User: The target is UPF0102 protein HQ494_13995 from Alphaproteobacteria.

Target sequence: MAPTAKPAKQKAWRLGHVAELFATWRLRLKGYRIITRRFRSRVGEIDIIARRGDVLVFIEVKARRDAATAAHAISARQKRRITRTAQVFVQAHPSLALMDQRFDAILVSPRRWPVHLVDAWRPGL

Starting nanobody, numbered sequentially along the chain: QVQLVESGGGLVQPGRSLRLSCAASGYTISTYRVAWYRQAPGKQRELVASITMFGVTKYADSVKGRFTISRDNGKNTVYLQMNSLKPEDTAVYYCNVPRDDYWGQGTQVTVSS

Folding the sequences together gives this model.
């Protein structure tokens, strides 16, 4: 019989969910439409996929205590994984395939406004 | 300073081919959607072809099967291969990066006997 709760795992899940909710709220205020969240493929996962106008945006959400360095902390391996996953998404969604693609980061910290880093990296650079 | 430079235009007979190039300088175009537009005298500018950063292409119906857009990110260049040219293809052809609204100066293509 499982215990009534696994506080550390459920607490970590709720904290990540709260960060994602703040990120989606921030995006909607800026006029983005959320297409999907936590898109998974064999090659990786993307936290949020959104659009605004003719731009399809693949977004990494970072829950950080110090937002000043978070965008620089996205490793080259992580960038490649997100890019490959974005290609899988585009192949599965032909109606979105002709849009411009952009990779953003959203930094979420306790008691601070989410920071949206537009065009946080470019694949192959 | 960002610059898009089109080349490869000229005067050709119907049924012949031309290859247009759009070379970018001042920035890297590999992460951008790039488009070719054309404008004939007295007509509105129309989309001919576009290519996304992932290589997904779109063509105007009037050029499907005859024109091919491609990119060479190592040379920071986008190409338009134009086969089976018709007099109706006569226009100034422009290279464009839609996201940042960058335009080249255009290159003239004239298809005439």
């Amino acid at each position: 019989m499982a215990p009534t709760a696994k506080p550390a795992k459920q607490k970590a899940w709720r904290l990540g969910h709260v960060a994602e909710l703040f990120a989606t709220w921030r995006l909607r205020l800026k006029g983005y439409r959320i297409i999907t969240r936590r898109f998974r493929s064999r090659v990786g996962e993307i936290d949020i996929i959104a659009r605004r106008g003719d731009v399809l945006v693949f977004i990494e959400v970072k829950a950080r205590r110090d937002a000043a360095t978070a965008a620089h902390a996205i490793s080259a391996r992580q960038k490649r994984r997100i890019t490959r996953t974005a290609q899988v998404f585009v192949q599965a969604h032909p109606s979105l395939a002709l849009m411009d693609q952009r990779f953003d980061a959203i930094l979420v910290s306790p008691r601070r406004w989410p920071v949206h880093l537009v065009d946080a990296w470019r694949p192959g650079l | 300073q960002v610059q898009l430079v089109e080349s490869g235009g000229g005067l050709v007979q119907p049924g012949r081919s031309l290859r247009l190039s759009c070379a970018a300088s001042g920035y890297t175009i590999s992460t951008y959607r790039v488009a070719w537009y054309r404008q004939a005298p007295g007509k509105q500018r129309e989309l001919v072809a576009s290519i996304t950063m992932f290589g997904v292409t779109k063509y105007a119906d009037s050029v499907k099967g005859r024109f091919t857009i491609s990119r060479d990110n190592g040379k920071n260049t986008v190409y338009l291969q134009m086969n089976s040219l018709k007099p109706e293809d006569t226009a100034v052809y422009y290279c464009n990066v839609p996201r940042d609204d960058y335009w080249g100066q255009g290159t003239q293509v004239t298809v005439s006997s």

Expert: All structures and binding effects here are model predictions rather than measurements, so experiments might show something different.

User: What does V56R do in the binder's CDR2?

Expert: Val56 rests against the target's Ala97 and Leu98. The variant is predicted to bind worse. Arg56 keeps only Ala97, and its charge probably suits this nonpolar patch poorly.

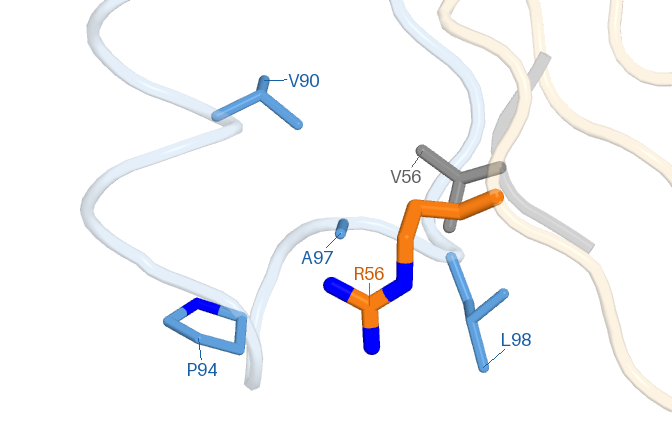
V56R near target Val90, Pro94, Ala97 and Leu98, with the old side chain gray, the new one orange and target residues blue. Only one of the repeated predictions is pictured each time, with dashes for its possible hydrogen bonds; the description keeps to bonds found in a majority of the models.

User: What about R33K with V56L?

Expert: Arg33, in CDR1, forms salt bridges with the target's Asp54 and Asp100, plus hydrogen bonds involving the backbone at target Leu98 and Asp100. Val56 touches Ala97 and Leu98. Predicted affinity is about the same, so the parent stays. Lys33 retains everything but the Asp100 bridge, and Leu56 touches only Ala97. Preserving charge at 33 and nonpolar character at 56 may be enough.

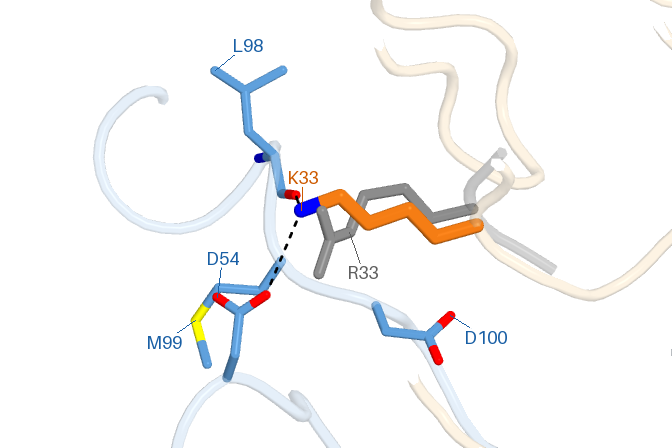
R33K beside target Asp54, Leu98, Met99 and Asp100.

User: And K58G?

Expert: Lys58, in CDR2, lies against the target's Leu98. This variant ranks higher and becomes the parent. Gly58 hardly reaches Leu98, while the salt bridge to target Asp100 passes from the binder's Arg33 to its Arg99, which also gains contact with target Arg102. Removing the side chain may let the binder settle more comfortably.

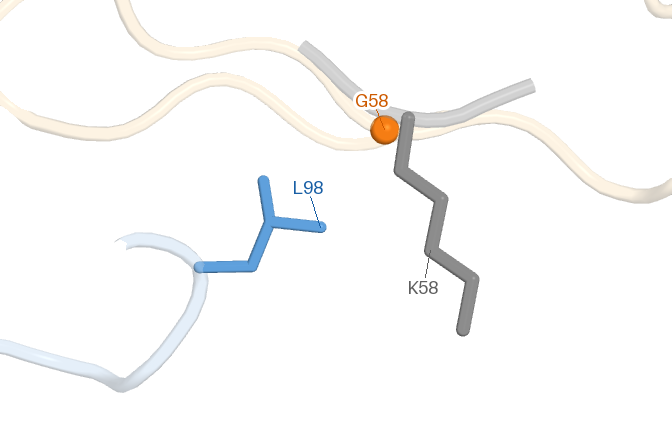
K58G beside target Leu98.

User: How does T31E fare in CDR1?

Expert: In the parent, Thr31 touches the target's Arg122, Pro123 and Leu125. Predicted affinity decreases. Glu31 contacts only Arg122 and forms no salt bridge with it, so it seems to give up nonpolar contact without compensation.

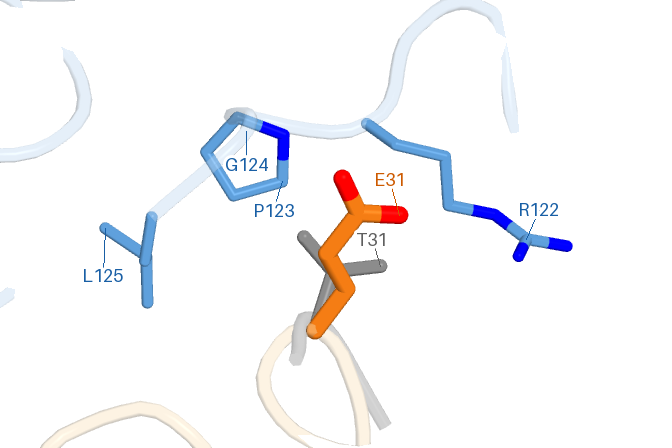
T31E near target Arg122, Pro123, Gly124 and Leu125.

User: What happens with M53G?

Expert: Met53, in CDR2, nestles against the target's Gln101, Phe103 and Pro123. The modelled interaction gets much weaker. Gly53 only grazes Gln101, and the binder shifts, changing its CDR1 contacts and losing Arg99's bridge to target Asp100. Methionine probably fills a hydrophobic space that anchors the pose.

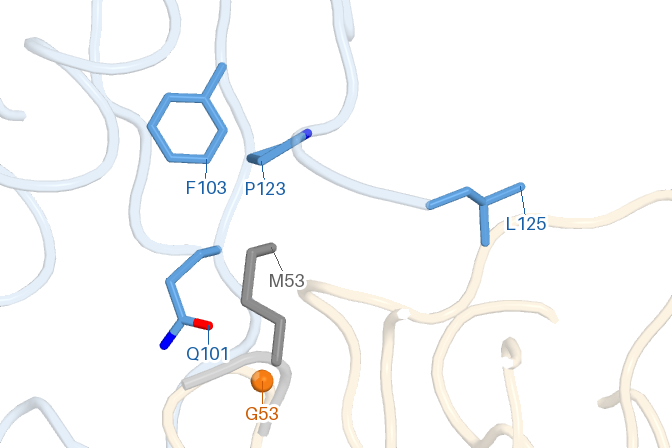
M53G near target Gln101, Phe103, Pro123 and Leu125.

User: Suppose T31Q and Y32R go in together?

Expert: Thr31 touches target Arg122, Pro123 and Leu125, while its CDR1 neighbor Tyr32 leans on Arg122 and hydrogen-bonds to it. The variant ranks level with the parent, which stays. Gln31 keeps Arg122 and hydrogen-bonds to the Pro123 backbone. Arg32 gains a salt bridge to target Asp119 but sits near the positive Arg122, so gains and costs may cancel.

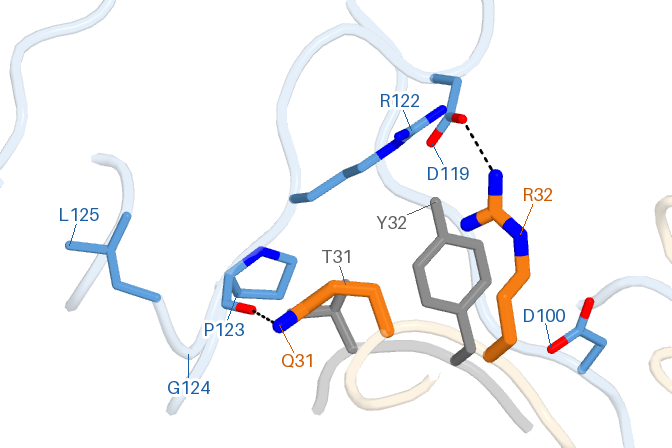
T31Q and Y32R near target Asp100, Asp119, Arg122, Pro123 and Leu125.

User: What does M53K do?

Expert: It replaces the methionine lying against target Gln101, Phe103 and Pro123. The variant is predicted to bind far worse and has no reliable pose. Lysine is similarly long and flexible, but burying its charge beside phenylalanine and proline is probably costly.

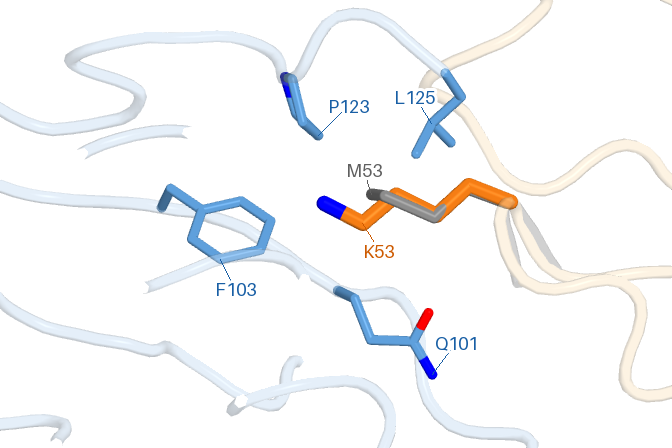
M53K overlaid on the parent's pose, near target Gln101, Phe103, Pro123 and Leu125.

User: How about T31L with Y32W?

Expert: Both original residues contact the target's Arg122, and Thr31 also reaches Pro123 and Leu125. Predicted affinity decreases sharply. The binder cannot be placed with confidence, so new contacts are unknown. Two larger side chains might crowd this loop, though neither can be singled out.

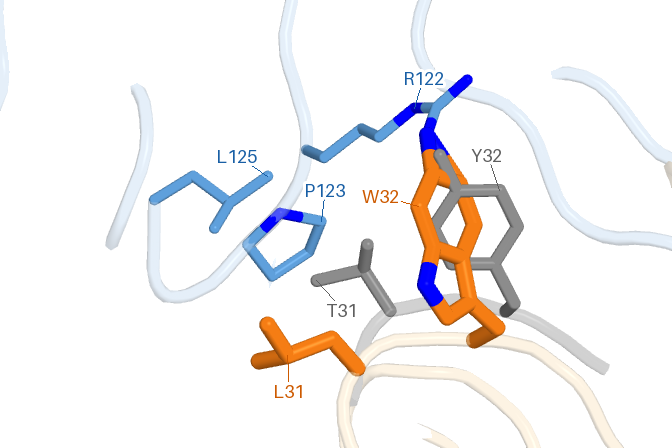
T31L and Y32W near target Arg122, Pro123 and Leu125.

User: What comes of V56Y?

Expert: Val56 still sits on the target's Ala97 and Leu98. The modelled interaction gets stronger, and this variant becomes the parent, carrying Gly58 too. Tyr56 keeps Ala97 and trades Leu98 for Val90. Its ring likely covers helical surface that valine, leucine and arginine do not engage.

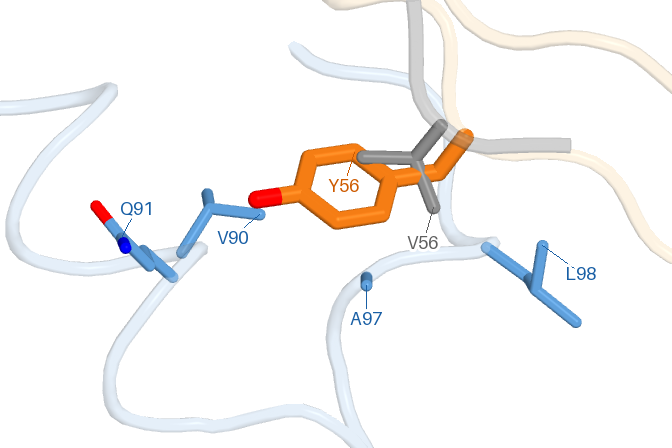
V56Y near target Val90, Gln91, Ala97 and Leu98.

User: And M53L together with D100F?

Expert: Met53 contacts target Gln101, Phe103 and Pro123, whereas the binder's own Asp100, in CDR3, has no lasting contact with the target. The pair ranks lower. Leu53 keeps Pro123 and Gln101, adding a backbone hydrogen bond to the latter, but loses Phe103. The binder's Phe100 finds no partner. Losing Phe103 is a plausible cause, though this pair cannot establish it.

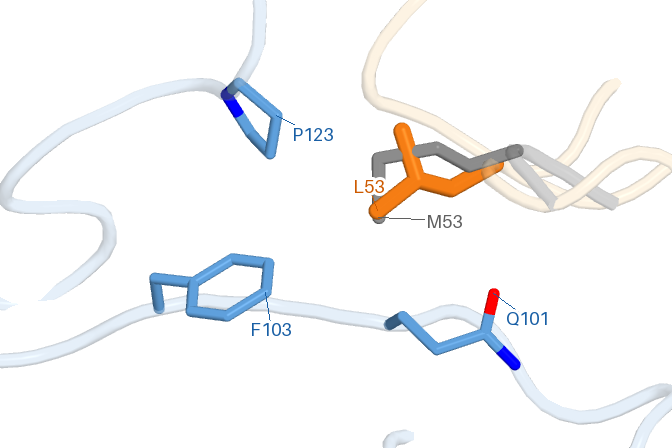
M53L near target Gln101, Phe103 and Pro123.

User: What about R33L with Y56K?

Expert: Arg33 pairs with target Asp54 and hydrogen-bonds to Leu98 and Asp100, while Tyr56 covers Val90 and Ala97. This variant is predicted to bind much worse, and its pose is uncertain. It removes a positive charge from an acidic site and puts one on a nonpolar patch, and either could be responsible.

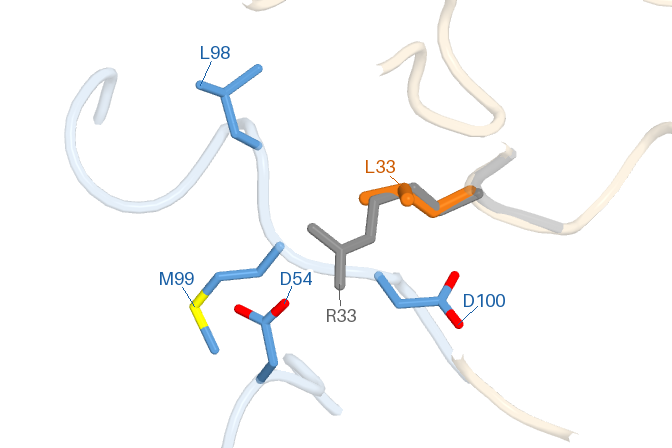
R33L overlaid on the parent's pose, near target Asp54, Leu98, Met99 and Asp100.

User: What does D100F do alone?

Expert: The binder's Asp100 has no persistent partner on the target. Predicted affinity is essentially unchanged, and the parent stays. Phe100 makes no stable contact either, which probably explains the tolerance and points to M53L as the cost in the earlier pair.

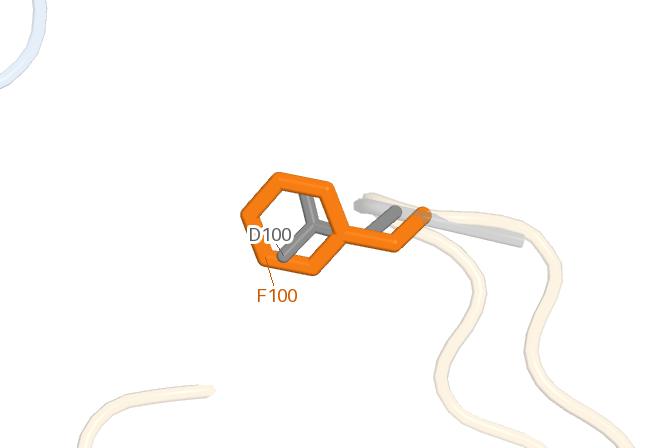
The binder's D100F, with no target residue close enough to be drawn.

User: How do T31Q and Y56M fare together?

Expert: In this parent, Thr31 touches target Arg122, and Tyr56 touches Val90 and Ala97. The modelled interaction gets far weaker. Gln31 keeps Arg122, but Met56 loses Val90, and target Asp100 switches its salt bridge from the binder's Arg99 back to Arg33. Since Gln31 is tolerated alongside Arg32, the missing ring is the likelier cause, though it is not isolated.

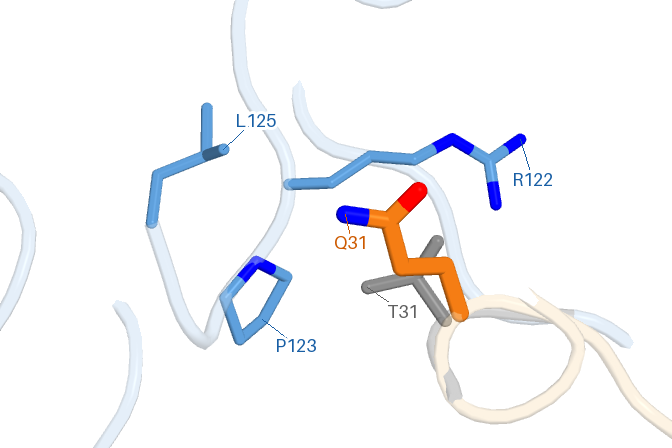
T31Q near target Arg122, Pro123 and Leu125.

User: What happens with G58I?

Expert: Gly58 only brushes the target's Leu98. The variant ranks far lower. Ile58 does pack against Leu98, but the binder's Arg33 loses its bridge to target Asp54 and its backbone hydrogen bond to target Asp100, forming a salt bridge there instead. Bulk at 58 may push the binder out of its preferred seating.

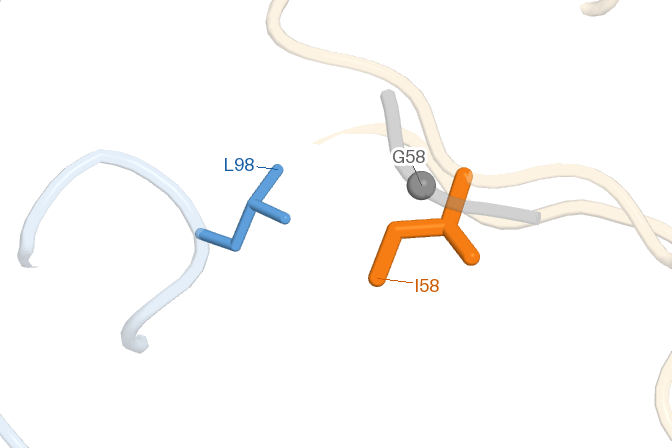
G58I beside target Leu98.

User: And M53L by itself?

Expert: Met53 spans the target's Gln101, Phe103 and Pro123. Predicted affinity decreases. Leu53 holds only Pro123, so both leucine variants miss Phe103. Hydrophobicity alone seems insufficient, and methionine's longer, unbranched chain probably fits better.

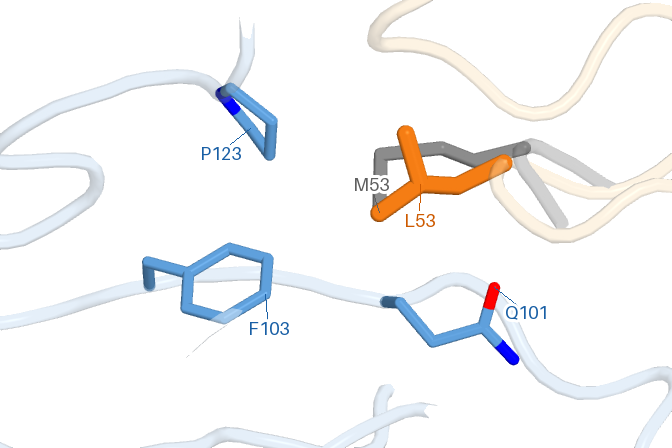
M53L alone, near target Gln101, Phe103 and Pro123.

User: What about Y32V with D100F?

Expert: Tyr32 packs against and hydrogen-bonds to target Arg122, and the binder's Asp100 has no regular contact. The variant is predicted to bind better and becomes the parent, with both substitutions. Val32 only skims target Asp100, and Phe100 remains unengaged, but the binder's Tyr27 and Thr28 now meet Arg122. Because D100F alone is neutral, Y32V likely drives the gain, perhaps by making room for CDR1 to rearrange.

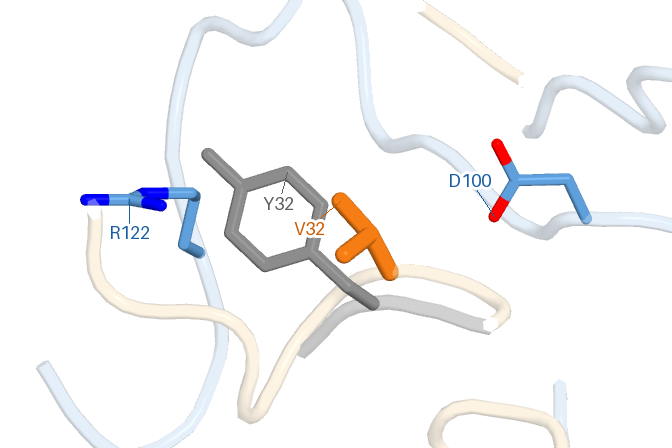
Y32V near target Asp100 and Arg122.

User: What do T31S and R33E do?

Expert: Thr31 now touches target Arg122, Pro123 and Leu125, and Arg33 engages Asp54, Leu98 and Asp100. Predicted affinity decreases steeply, and no dependable pose emerges. Glu33 would face two target aspartates, so repulsion is a likely cause, although Ser31 may contribute.

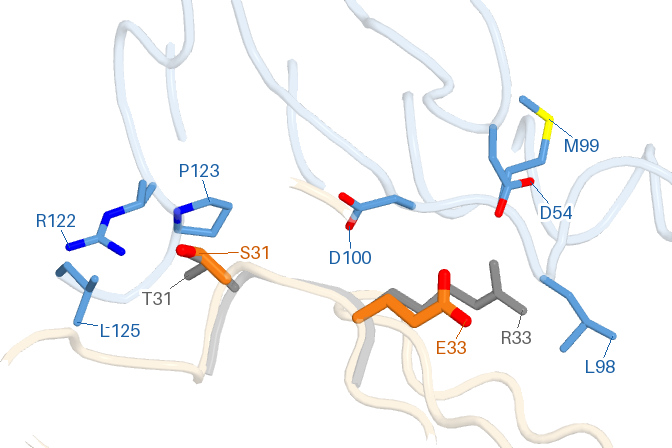
R33E and T31S overlaid on the parent's pose, near target Asp54, Leu98, Asp100, Arg122, Pro123 and Leu125.

User: How about T52S with G58L?

Expert: Thr52, in CDR2, rests on the target's Leu98, which Gly58 scarcely reaches. The pair is predicted to bind far worse. Ser52 loses Leu98 and only grazes Ala97, Leu58 adds little contact, and the binder's Thr28 and Thr31 lose target Leu125. This fits bulk being unwelcome at 58, but losing threonine's methyl group could also matter.

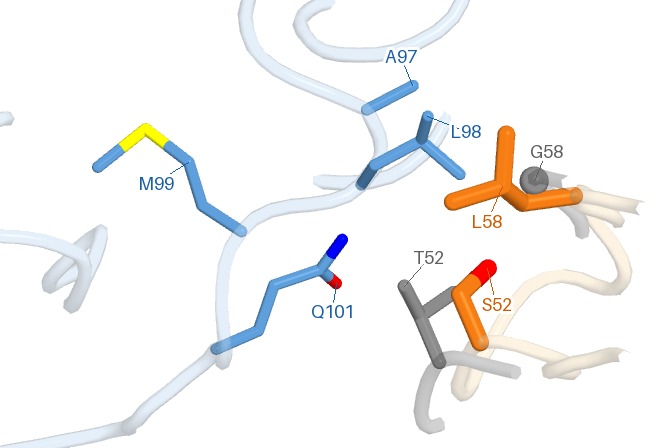
T52S and G58L near target Ala97, Leu98, Met99 and Gln101.

User: What does F54E do?

Expert: The binder's Phe54, in CDR2, sits among the target's helical Thr83, Ala86, Gln87 and Val90 and its strand residues Gln101 and Phe103. The modelled interaction gets much weaker, leaving no trustworthy pose. Glutamate would put a charge where the ring fits, probably leaving a largely nonpolar pocket poorly filled.

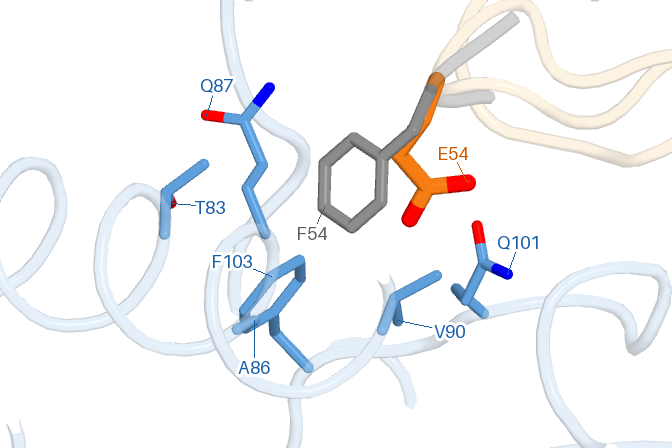
F54E overlaid on the parent's pose, near target Thr83, Ala86, Gln87, Val90, Gln101 and Phe103.

User: Which design is best overall?

Expert: The one carrying Y32V, V56Y, K58G and D100F. It ranks far higher than the start, and its predicted interface is confident.

Final sequence: QVQLVESGGGLVQPGRSLRLSCAASGYTISTVRVAWYRQAPGKQRELVASITMFGYTGYADSVKGRFTISRDNGKNTVYLQMNSLKPEDTAVYYCNVPRFDYWGQGTQVTVSS

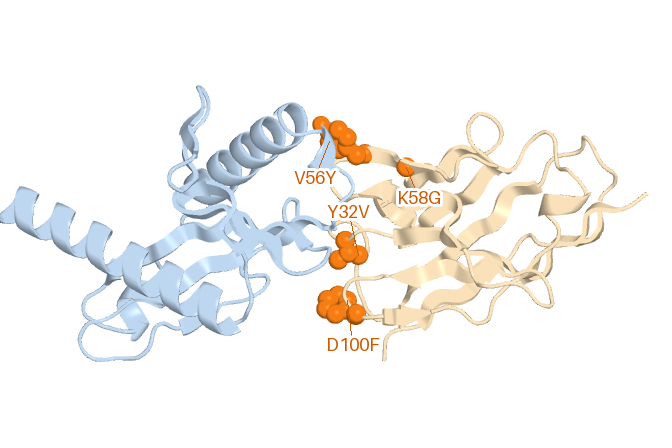
The final complex, with the target pale blue, the binder pale orange and side chains that differ from the start as orange spheres.

User: What does this target want from a binder?

Expert: The predictions favor a hydrophobic CDR2: Met53 reaching target Phe103 and Pro123, Phe54 between helix and strand, and Tyr56 covering Val90 and Ala97. Thr52 rests on target Leu98, and position 58 does best with no side chain.

They also favor a positive residue at binder position 33, facing target Asp54 and Asp100, while the binder's Arg99 bridges to target Asp100 and Asp119. In CDR1, Thr31 and the smaller Val32 suit the target's loop from Arg122 to Leu125, with Tyr27 and Thr28 engaging Arg122. Binder position 100 appears to matter little.

The changes to avoid, going by the predictions, are charges at 53, 54 or 56, a shorter side chain at 53, bulk at 58, glutamate at 31 and, on evidence from paired substitutions only, losing the positive charge at 33 or enlarging 31 and 32 together with hydrophobic residues.